# Fitting a nanobody to the helix and strand of an ACT domain

A protein surface that mixes charged side chains with small nonpolar ones poses an awkward chemical problem. A binder has to cover the nonpolar patches and pair with exposed backbone groups, yet avoid burying a charge without a partner. The site considered here was of this kind: a helix, a short loop and neighboring strands on an amino acid-binding ACT domain-containing protein from Pseudomonadota.

Target sequence: MYDLQFHLMNRPGTLAELGEAMGRAGVPFEGGGVFSNGDQAIAHFLFLDGEAAARAAAEAGIPVIAIRNPLIRRLKQGTPGQLGAISRALAEAGVNVLVQYSDHRNRLVLICDQEDVARRVTEEWSVGDDLPIEAQ

Starting nanobody sequence: QLQLVESGGGLVQAGGSMRLSCAASGSIIRDEMGWHRQAPGKQRELVAAIGRKGAYYDDSVKGRFTISRDNTKNTVYLQMNSLKVEDTAVYYCARRPLEEPLRLYWGQGTQVTVSS

All structures and binding changes were computed by a model that judged predicted interfaces; none was measured. Residues are numbered sequentially along each chain, not by an antibody scheme.

At the start, the nanobody's CDR3 lay against the target helix spanning Gly50 to Ala60. CDR2 met the end of that helix and the loop after it, while CDR1 reached the target's Pro63 and Val64. Each candidate was made by editing the best design so far, called the incumbent.

## 1. Lys53 to Thr

Editing Lys53 to Thr in CDR2 left predicted binding essentially unchanged. The lysine had rested against the target's Ala60 and Gly61, whereas threonine formed a hydrogen bond to the Gly61 backbone. The binder's Leu98 also gained contact with target Arg55. These changes brought no net advantage, and the starting design remained the incumbent.

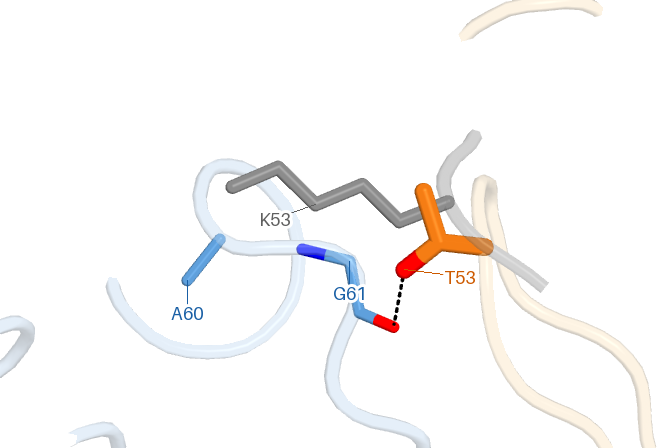
Lys53 to Thr, with the old side chain in gray, the new one in orange, and target Ala60 and Gly61 in blue. Only one of the repeated predictions is pictured each time, with dashes for its possible hydrogen bonds; some don't hold up in repeat predictions, and the text doesn't count them.

## 2. Lys53 to Gly

With Lys53 to Gly, the candidate came out level in the prediction. Glycine gave up the contact with target Ala60 and only grazed Gly61, while binder Leu98 again reached target Arg55. Since the whole side chain could be removed, its packing probably contributed little. The edit was not kept.

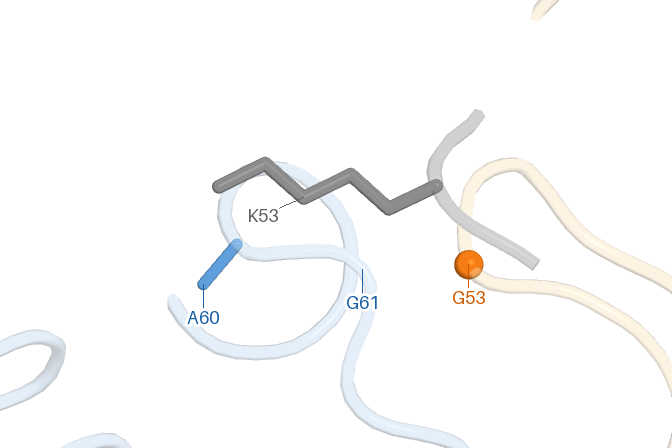
Lys53 to Gly beside the target's Ala60 and Gly61.

## 3. Leu98 to Phe

Leu98 to Phe, in CDR3, was predicted to improve binding, and this candidate became the incumbent. Leucine had packed against target Ala58. Phenylalanine spread across Arg55, Ala58 and Glu59 of the helix, and its backbone formed a hydrogen bond with Arg55, although binder Lys53 lost contact with target Ala60.

An alanine on a helix leaves a low spot between longer neighbors. The broad ring plausibly covered that spot along with the nonpolar stems of the flanking charged residues.

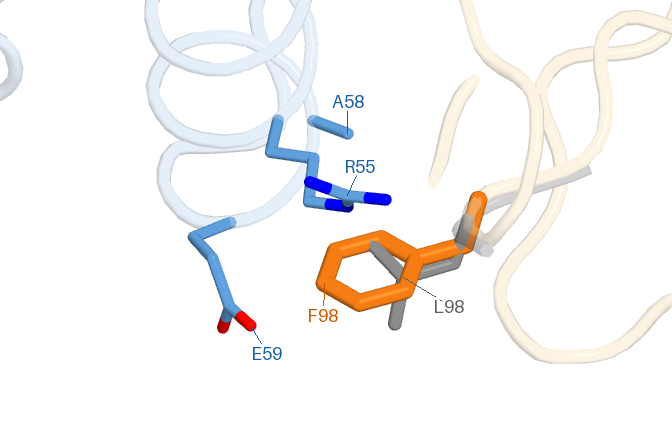
Leu98 to Phe with target Arg55, Ala58 and Glu59.

## 4. Arg52 to Tyr

The CDR2 edit Arg52 to Tyr was disfavored by the calculation and was dropped. Tyrosine preserved the hydrogen bond that arginine had made to the backbone of target Glu59, and binder Asp59 gained one to target Gln40. The contacts therefore did not explain the result, though a rigid ring may have fitted poorly at the end of the helix.

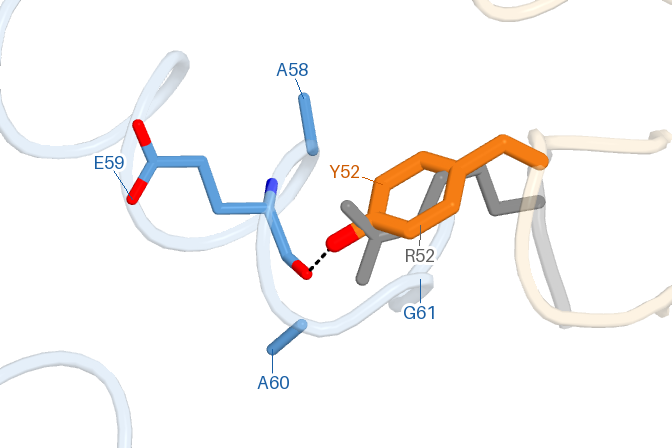
Arg52 to Tyr alongside target residues Ala58 through Gly61.

## 5. Lys53 to Glu

Changing Lys53 to Glu made the nanobody far less likely to bind, by the model. Lysine had touched target Gly61, but the variant could not be placed reliably on the target. Threonine and glycine had been tolerated here, so the new negative charge was a likelier cause than the loss of lysine. Both target Glu59 and the carbonyl oxygens at the helix end could repel a carboxylate. Lys53 stayed.

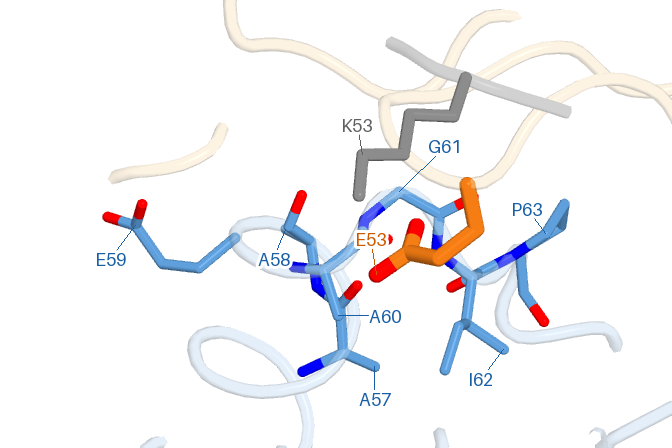
Lys53 to Glu, laid onto the incumbent's pose, with target residues Ala57 through Pro63.

## 6. Pro101 to Leu

The candidate carrying Pro101 to Leu came out far behind in the prediction and was set aside. This CDR3 proline had sat against Glu51, Ala54 and Arg55 of the target helix; with leucine, no dependable arrangement of the complex emerged. Proline is compact and restricts its own backbone, so leucine may have crowded the helix or loosened the loop.

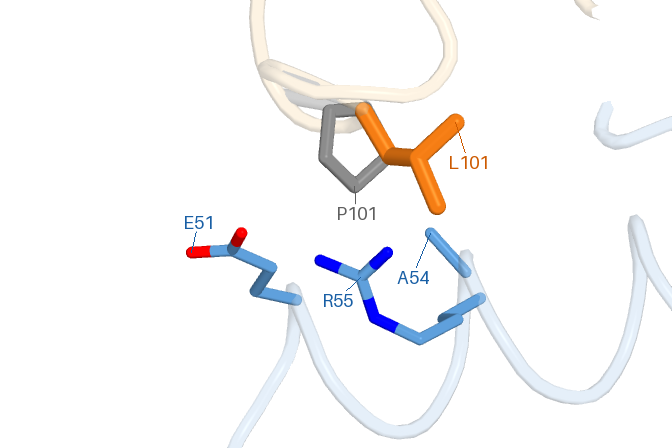
Pro101 to Leu with the target's Glu51, Ala54 and Arg55.

## 7. Arg96 to Trp

Arg96 to Trp, also in CDR3, was predicted to impair binding severely. In the incumbent, arginine lay against target Ile67. A nonpolar partner might seem to invite tryptophan, yet the variant's position on the target was uncertain. Perhaps the ring could not reproduce the flexible reach or the charge of arginine, which was retained.

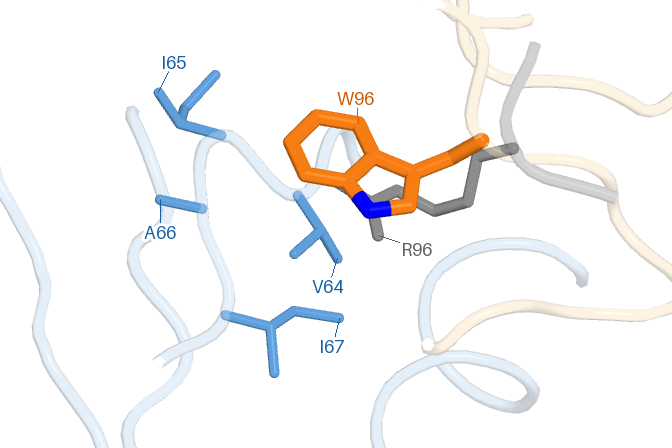
Arg96 to Trp near target residues Val64 through Ile67.

## 8. Arg52 to Tyr, Arg96 to Tyr and Glu99 to Met

Together, Arg52 to Tyr, Arg96 to Tyr and Glu99 to Met were strongly disfavored by the calculation, and none was kept. Arg52 had bonded to the backbone of target Glu59, Arg96 had touched target Ile67, and the backbone of Glu99 had bonded to target Arg55. No trustworthy complex was available for comparison. Tyr52 had already been unfavorable alone, but this larger loss could not be apportioned among the edits.

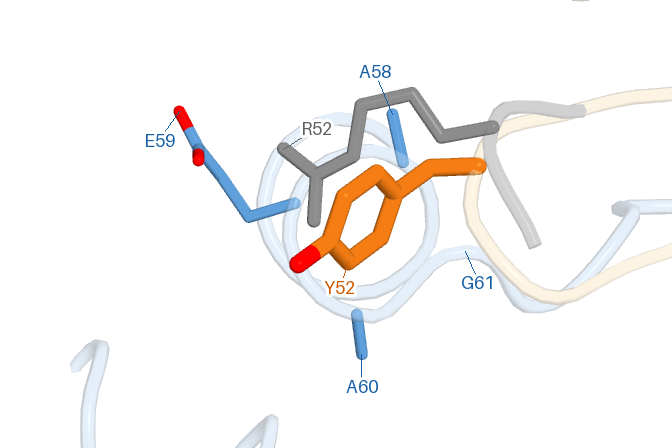
Arg52 to Tyr, with the variant laid onto the incumbent's pose beside target Ala58 through Gly61.

## 9. Glu99 to Asp

After Glu99 to Asp, the nanobody was less likely to bind, by the model, so glutamate stayed. Its hydrogen bond to target Arg55 had come from the backbone, which aspartate shares, yet the variant lacked a well-defined binding position. The shorter side chain may have altered the shape of CDR3, although the contacts offered no direct explanation.

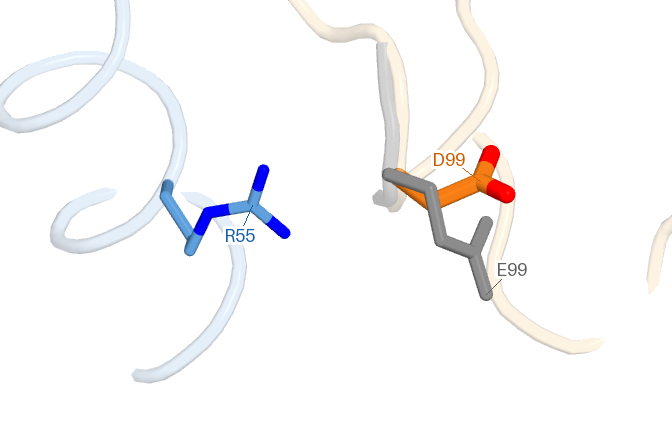
Glu99 to Asp next to target Arg55.

## 10. Arg52 to Ser

Arg52 to Ser was neither favored nor disfavored by the calculation, and the incumbent stood. Serine lost the hydrogen bond to the backbone of target Glu59 and only brushed Ala58 and Gly61, while binder Lys53 regained contact with target Ala60. Tyrosine had kept that bond and fared worse, which suggested that fit mattered more here than the bond itself.

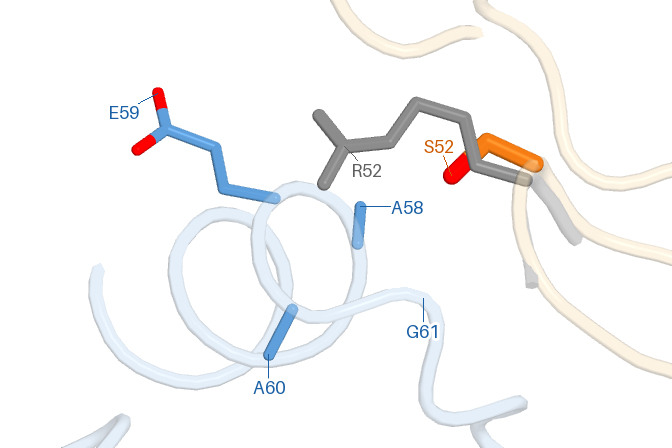
Arg52 to Ser with target Ala58, Glu59, Ala60 and Gly61.

## 11. Arg96 to Ile

Editing Arg96 to Ile put the candidate far behind in the prediction, and it was discarded. The model could not settle on a complex, so nothing showed that isoleucine replaced arginine's packing against target Ile67. With aromatic and aliphatic replacements both disfavored, arginine seemed to supply more than nonpolar surface, possibly a charge or hydrogen bonds that organized CDR3.

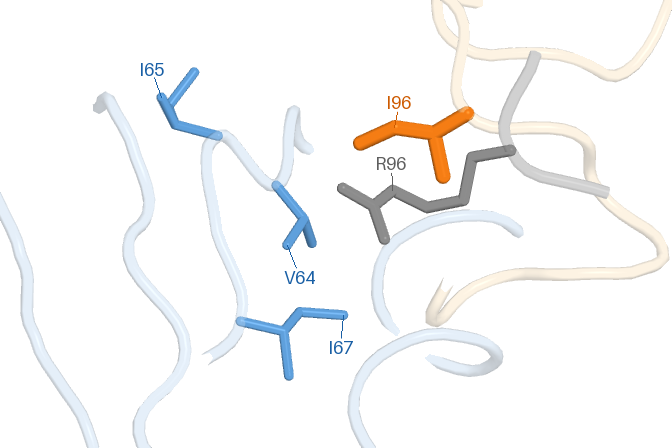
Arg96 to Ile near the target's Val64, Ile65 and Ile67.

## 12. Gly51 to Ala

Gly51 to Ala, in CDR2, was predicted to improve binding greatly and was carried forward alongside Phe98. Glycine had made no consistent contact with the target, whereas alanine nestled against Gly61 and Pro63 of the target loop.

Glycine and proline allow a small nonpolar group to approach closely, so the added methyl probably filled a gap. Alanine also restricts the backbone more than glycine does, which may have steadied CDR2.

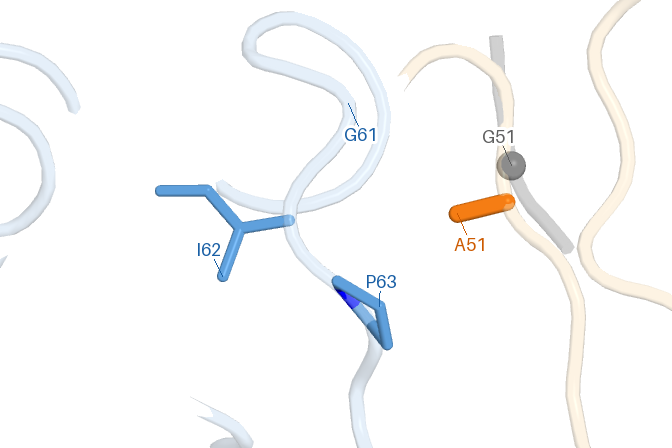
Gly51 to Ala with target Gly61, Ile62 and Pro63.

## 13. Glu32 to Lys

The CDR1 edit Glu32 to Lys left the nanobody much less likely to bind, by the model, and was rejected. Glutamate had lain against target Pro63 and Val64 and formed a hydrogen bond to the Val64 backbone. The variant had no reliable placement. A lysine side chain can donate hydrogen bonds but cannot accept them, so it may have left a backbone amide without a partner.

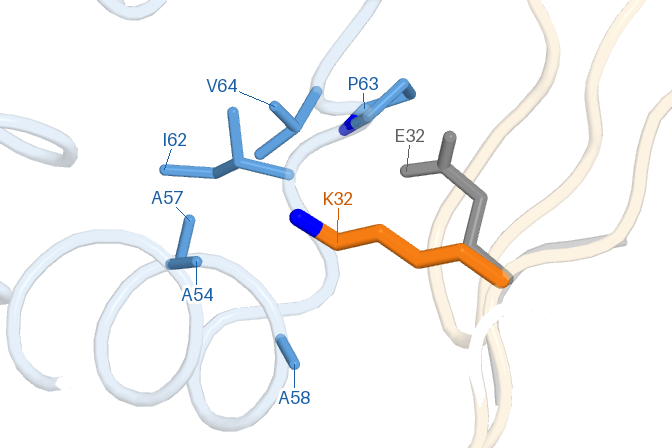
Glu32 to Lys, laid onto the incumbent's pose, with target residues including Ala58, Pro63 and Val64.

## 14. Ala51 to Phe, Pro101 to Val and Leu102 to Lys

Combining Ala51 to Phe, Pro101 to Val and Leu102 to Lys was predicted to impair binding sharply, so the incumbent remained. Ala51 had fitted against target Gly61 and Pro63, Pro101 against target Glu51 and Ala54, and Leu102 among target Tyr2, Gly50, Glu51 and Ile67. The new complex was too uncertain to interpret. A ring in a tight space, a loosened loop and a partly buried charge were all plausible causes, but none was tested alone.

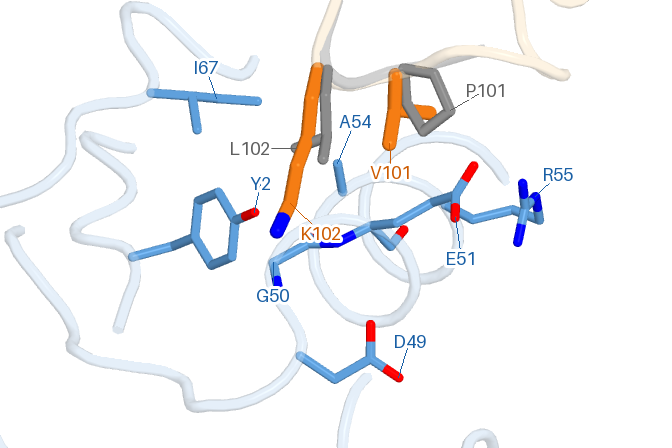
Pro101 to Val and Leu102 to Lys, laid onto the incumbent's pose, with target residues including Tyr2, Glu51, Ala54 and Ile67.

## 15. Glu32 to Gln, Arg52 to Gly and Gly54 to Asn

The candidate with Glu32 to Gln, Arg52 to Gly and Gly54 to Asn came out ahead in the prediction and became the incumbent. Gln32 kept the packing and backbone hydrogen bond at target Val64 but no longer touched Pro63. Gly52 gave up the bond to target Glu59 and only skimmed Gly61, with which binder Lys53 lost contact. Where Gly54 had bonded backbone to backbone with target Gly61, Asn54 still bonded to that backbone and also packed against Pro63.

The set may have fitted the target loop more closely, but no single edit could be given the credit.

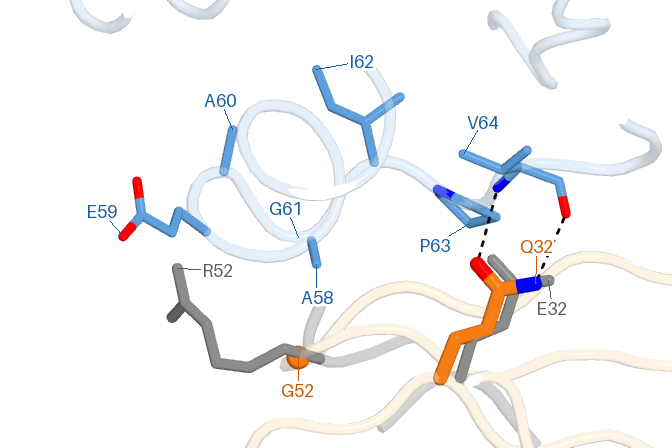
Glu32 to Gln and Arg52 to Gly with target residues Ala58 through Val64.

## 16. Phe98 to Ile

Phe98 to Ile made no appreciable difference to predicted binding, and phenylalanine stayed. Isoleucine likewise covered target Arg55, Ala58 and Glu59 and kept the hydrogen bond from its backbone to Arg55, though the corresponding bond from binder Glu99 disappeared. Nonpolar coverage thus appeared to matter more than aromaticity.

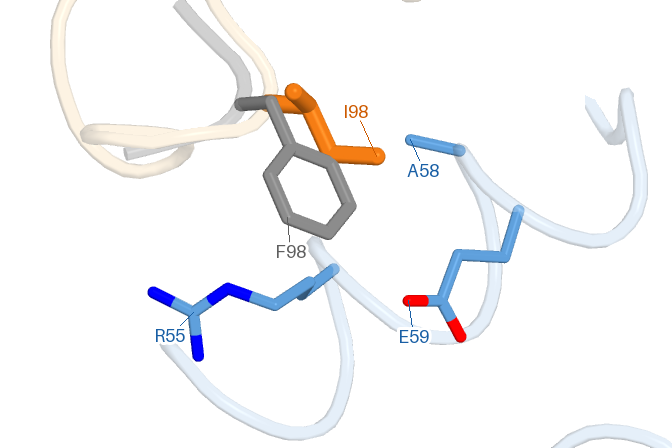
Phe98 to Ile beside target Arg55, Ala58 and Glu59.

## 17. Phe98 to Asp

Phe98 to Asp was disfavored by the calculation and was not adopted. The hydrogen bond from its backbone to target Arg55 survived, but its packing against the helix vanished. Binder Arg30 also lost a salt bridge with target Glu59, and Leu102 lost contact with target Gly50. A short carboxylate probably covered Ala58 poorly and may have repelled Glu59.

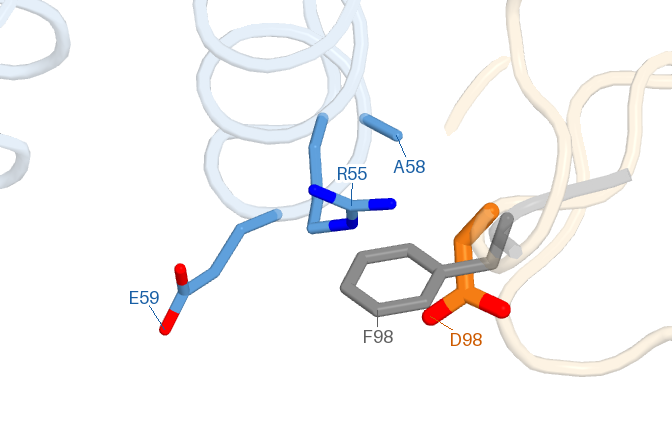
Phe98 to Asp with the target's Arg55, Ala58 and Glu59.

## 18. Arg30 to His, Phe98 to Trp and Pro101 to Tyr

With Arg30 to His, Phe98 to Trp and Pro101 to Tyr, the candidate fell far behind in the prediction and was discarded. The original residues had all engaged the target helix: Arg30 through its salt bridge to Glu59, Phe98 around Ala58, and Pro101 at Glu51 and Ala54. No credible complex emerged. Tyr101 was a reasonable suspect, given the earlier result with leucine, but the lost charge or the larger ring at position 98 could also have contributed.

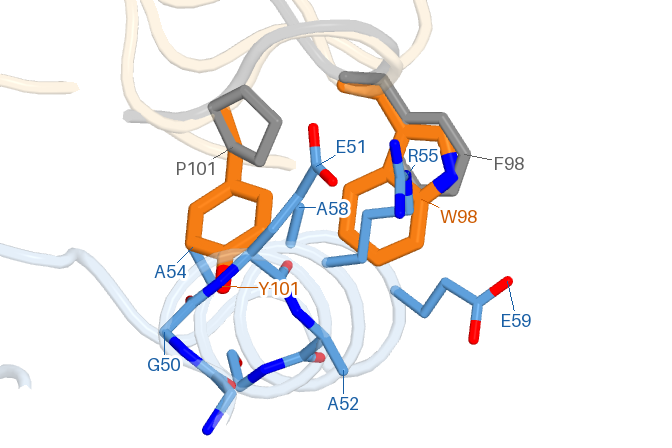
Pro101 to Tyr and Phe98 to Trp, laid onto the incumbent's pose, with target residues including Glu51, Ala54, Arg55 and Ala58.

## The resulting design and what the target wants

The best design overall was candidate 15, which came out far ahead of the start in the prediction and had a confidently modelled interface. It carried Glu32 to Gln, Gly51 to Ala, Arg52 to Gly, Gly54 to Asn and Leu98 to Phe.

Final sequence: QLQLVESGGGLVQAGGSMRLSCAASGSIIRDQMGWHRQAPGKQRELVAAIAGKNAYYDDSVKGRFTISRDNTKNTVYLQMNSLKVEDTAVYYCARRPFEEPLRLYWGQGTQVTVSS

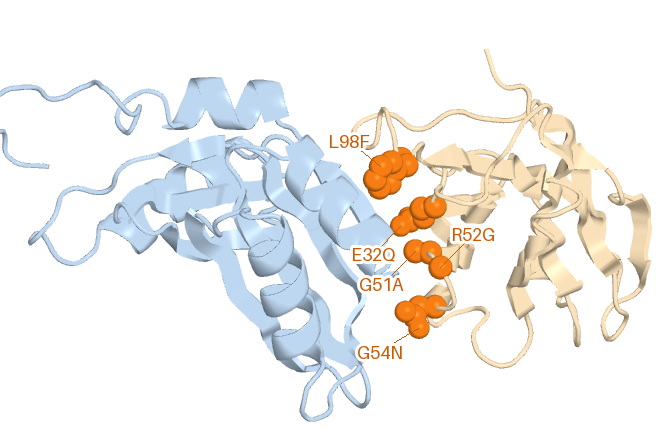
The whole final complex, with the target in pale blue, the binder in pale orange and the side chains that differ from the start as orange spheres.

Along the target helix, the predictions favored a substantial nonpolar side chain, Phe or Ile, at binder position 98, with Pro101 and Glu99 left in place. Arg30 supplied a salt bridge to target Glu59. At the target loop they favored a small nonpolar group at position 51, where alanine gave the largest gain from a single edit. Gln32 and Asn54, which bonded to the target backbone, were favored as a set with Gly52.

On the strands, binder Arg96 and Leu102 met target Ile67, while Leu46 and Tyr56 covered target Ile65. Of these binder residues, only Arg96 was varied alone, and arginine was strongly preferred.

The predictions argued against acidic residues at binder positions 53 and 98, lysine at 32, tyrosine at 52, nonpolar replacements at 96 and larger residues at 101. Overall, they favored close nonpolar coverage of the target's small residues, with polar partners for its exposed backbone.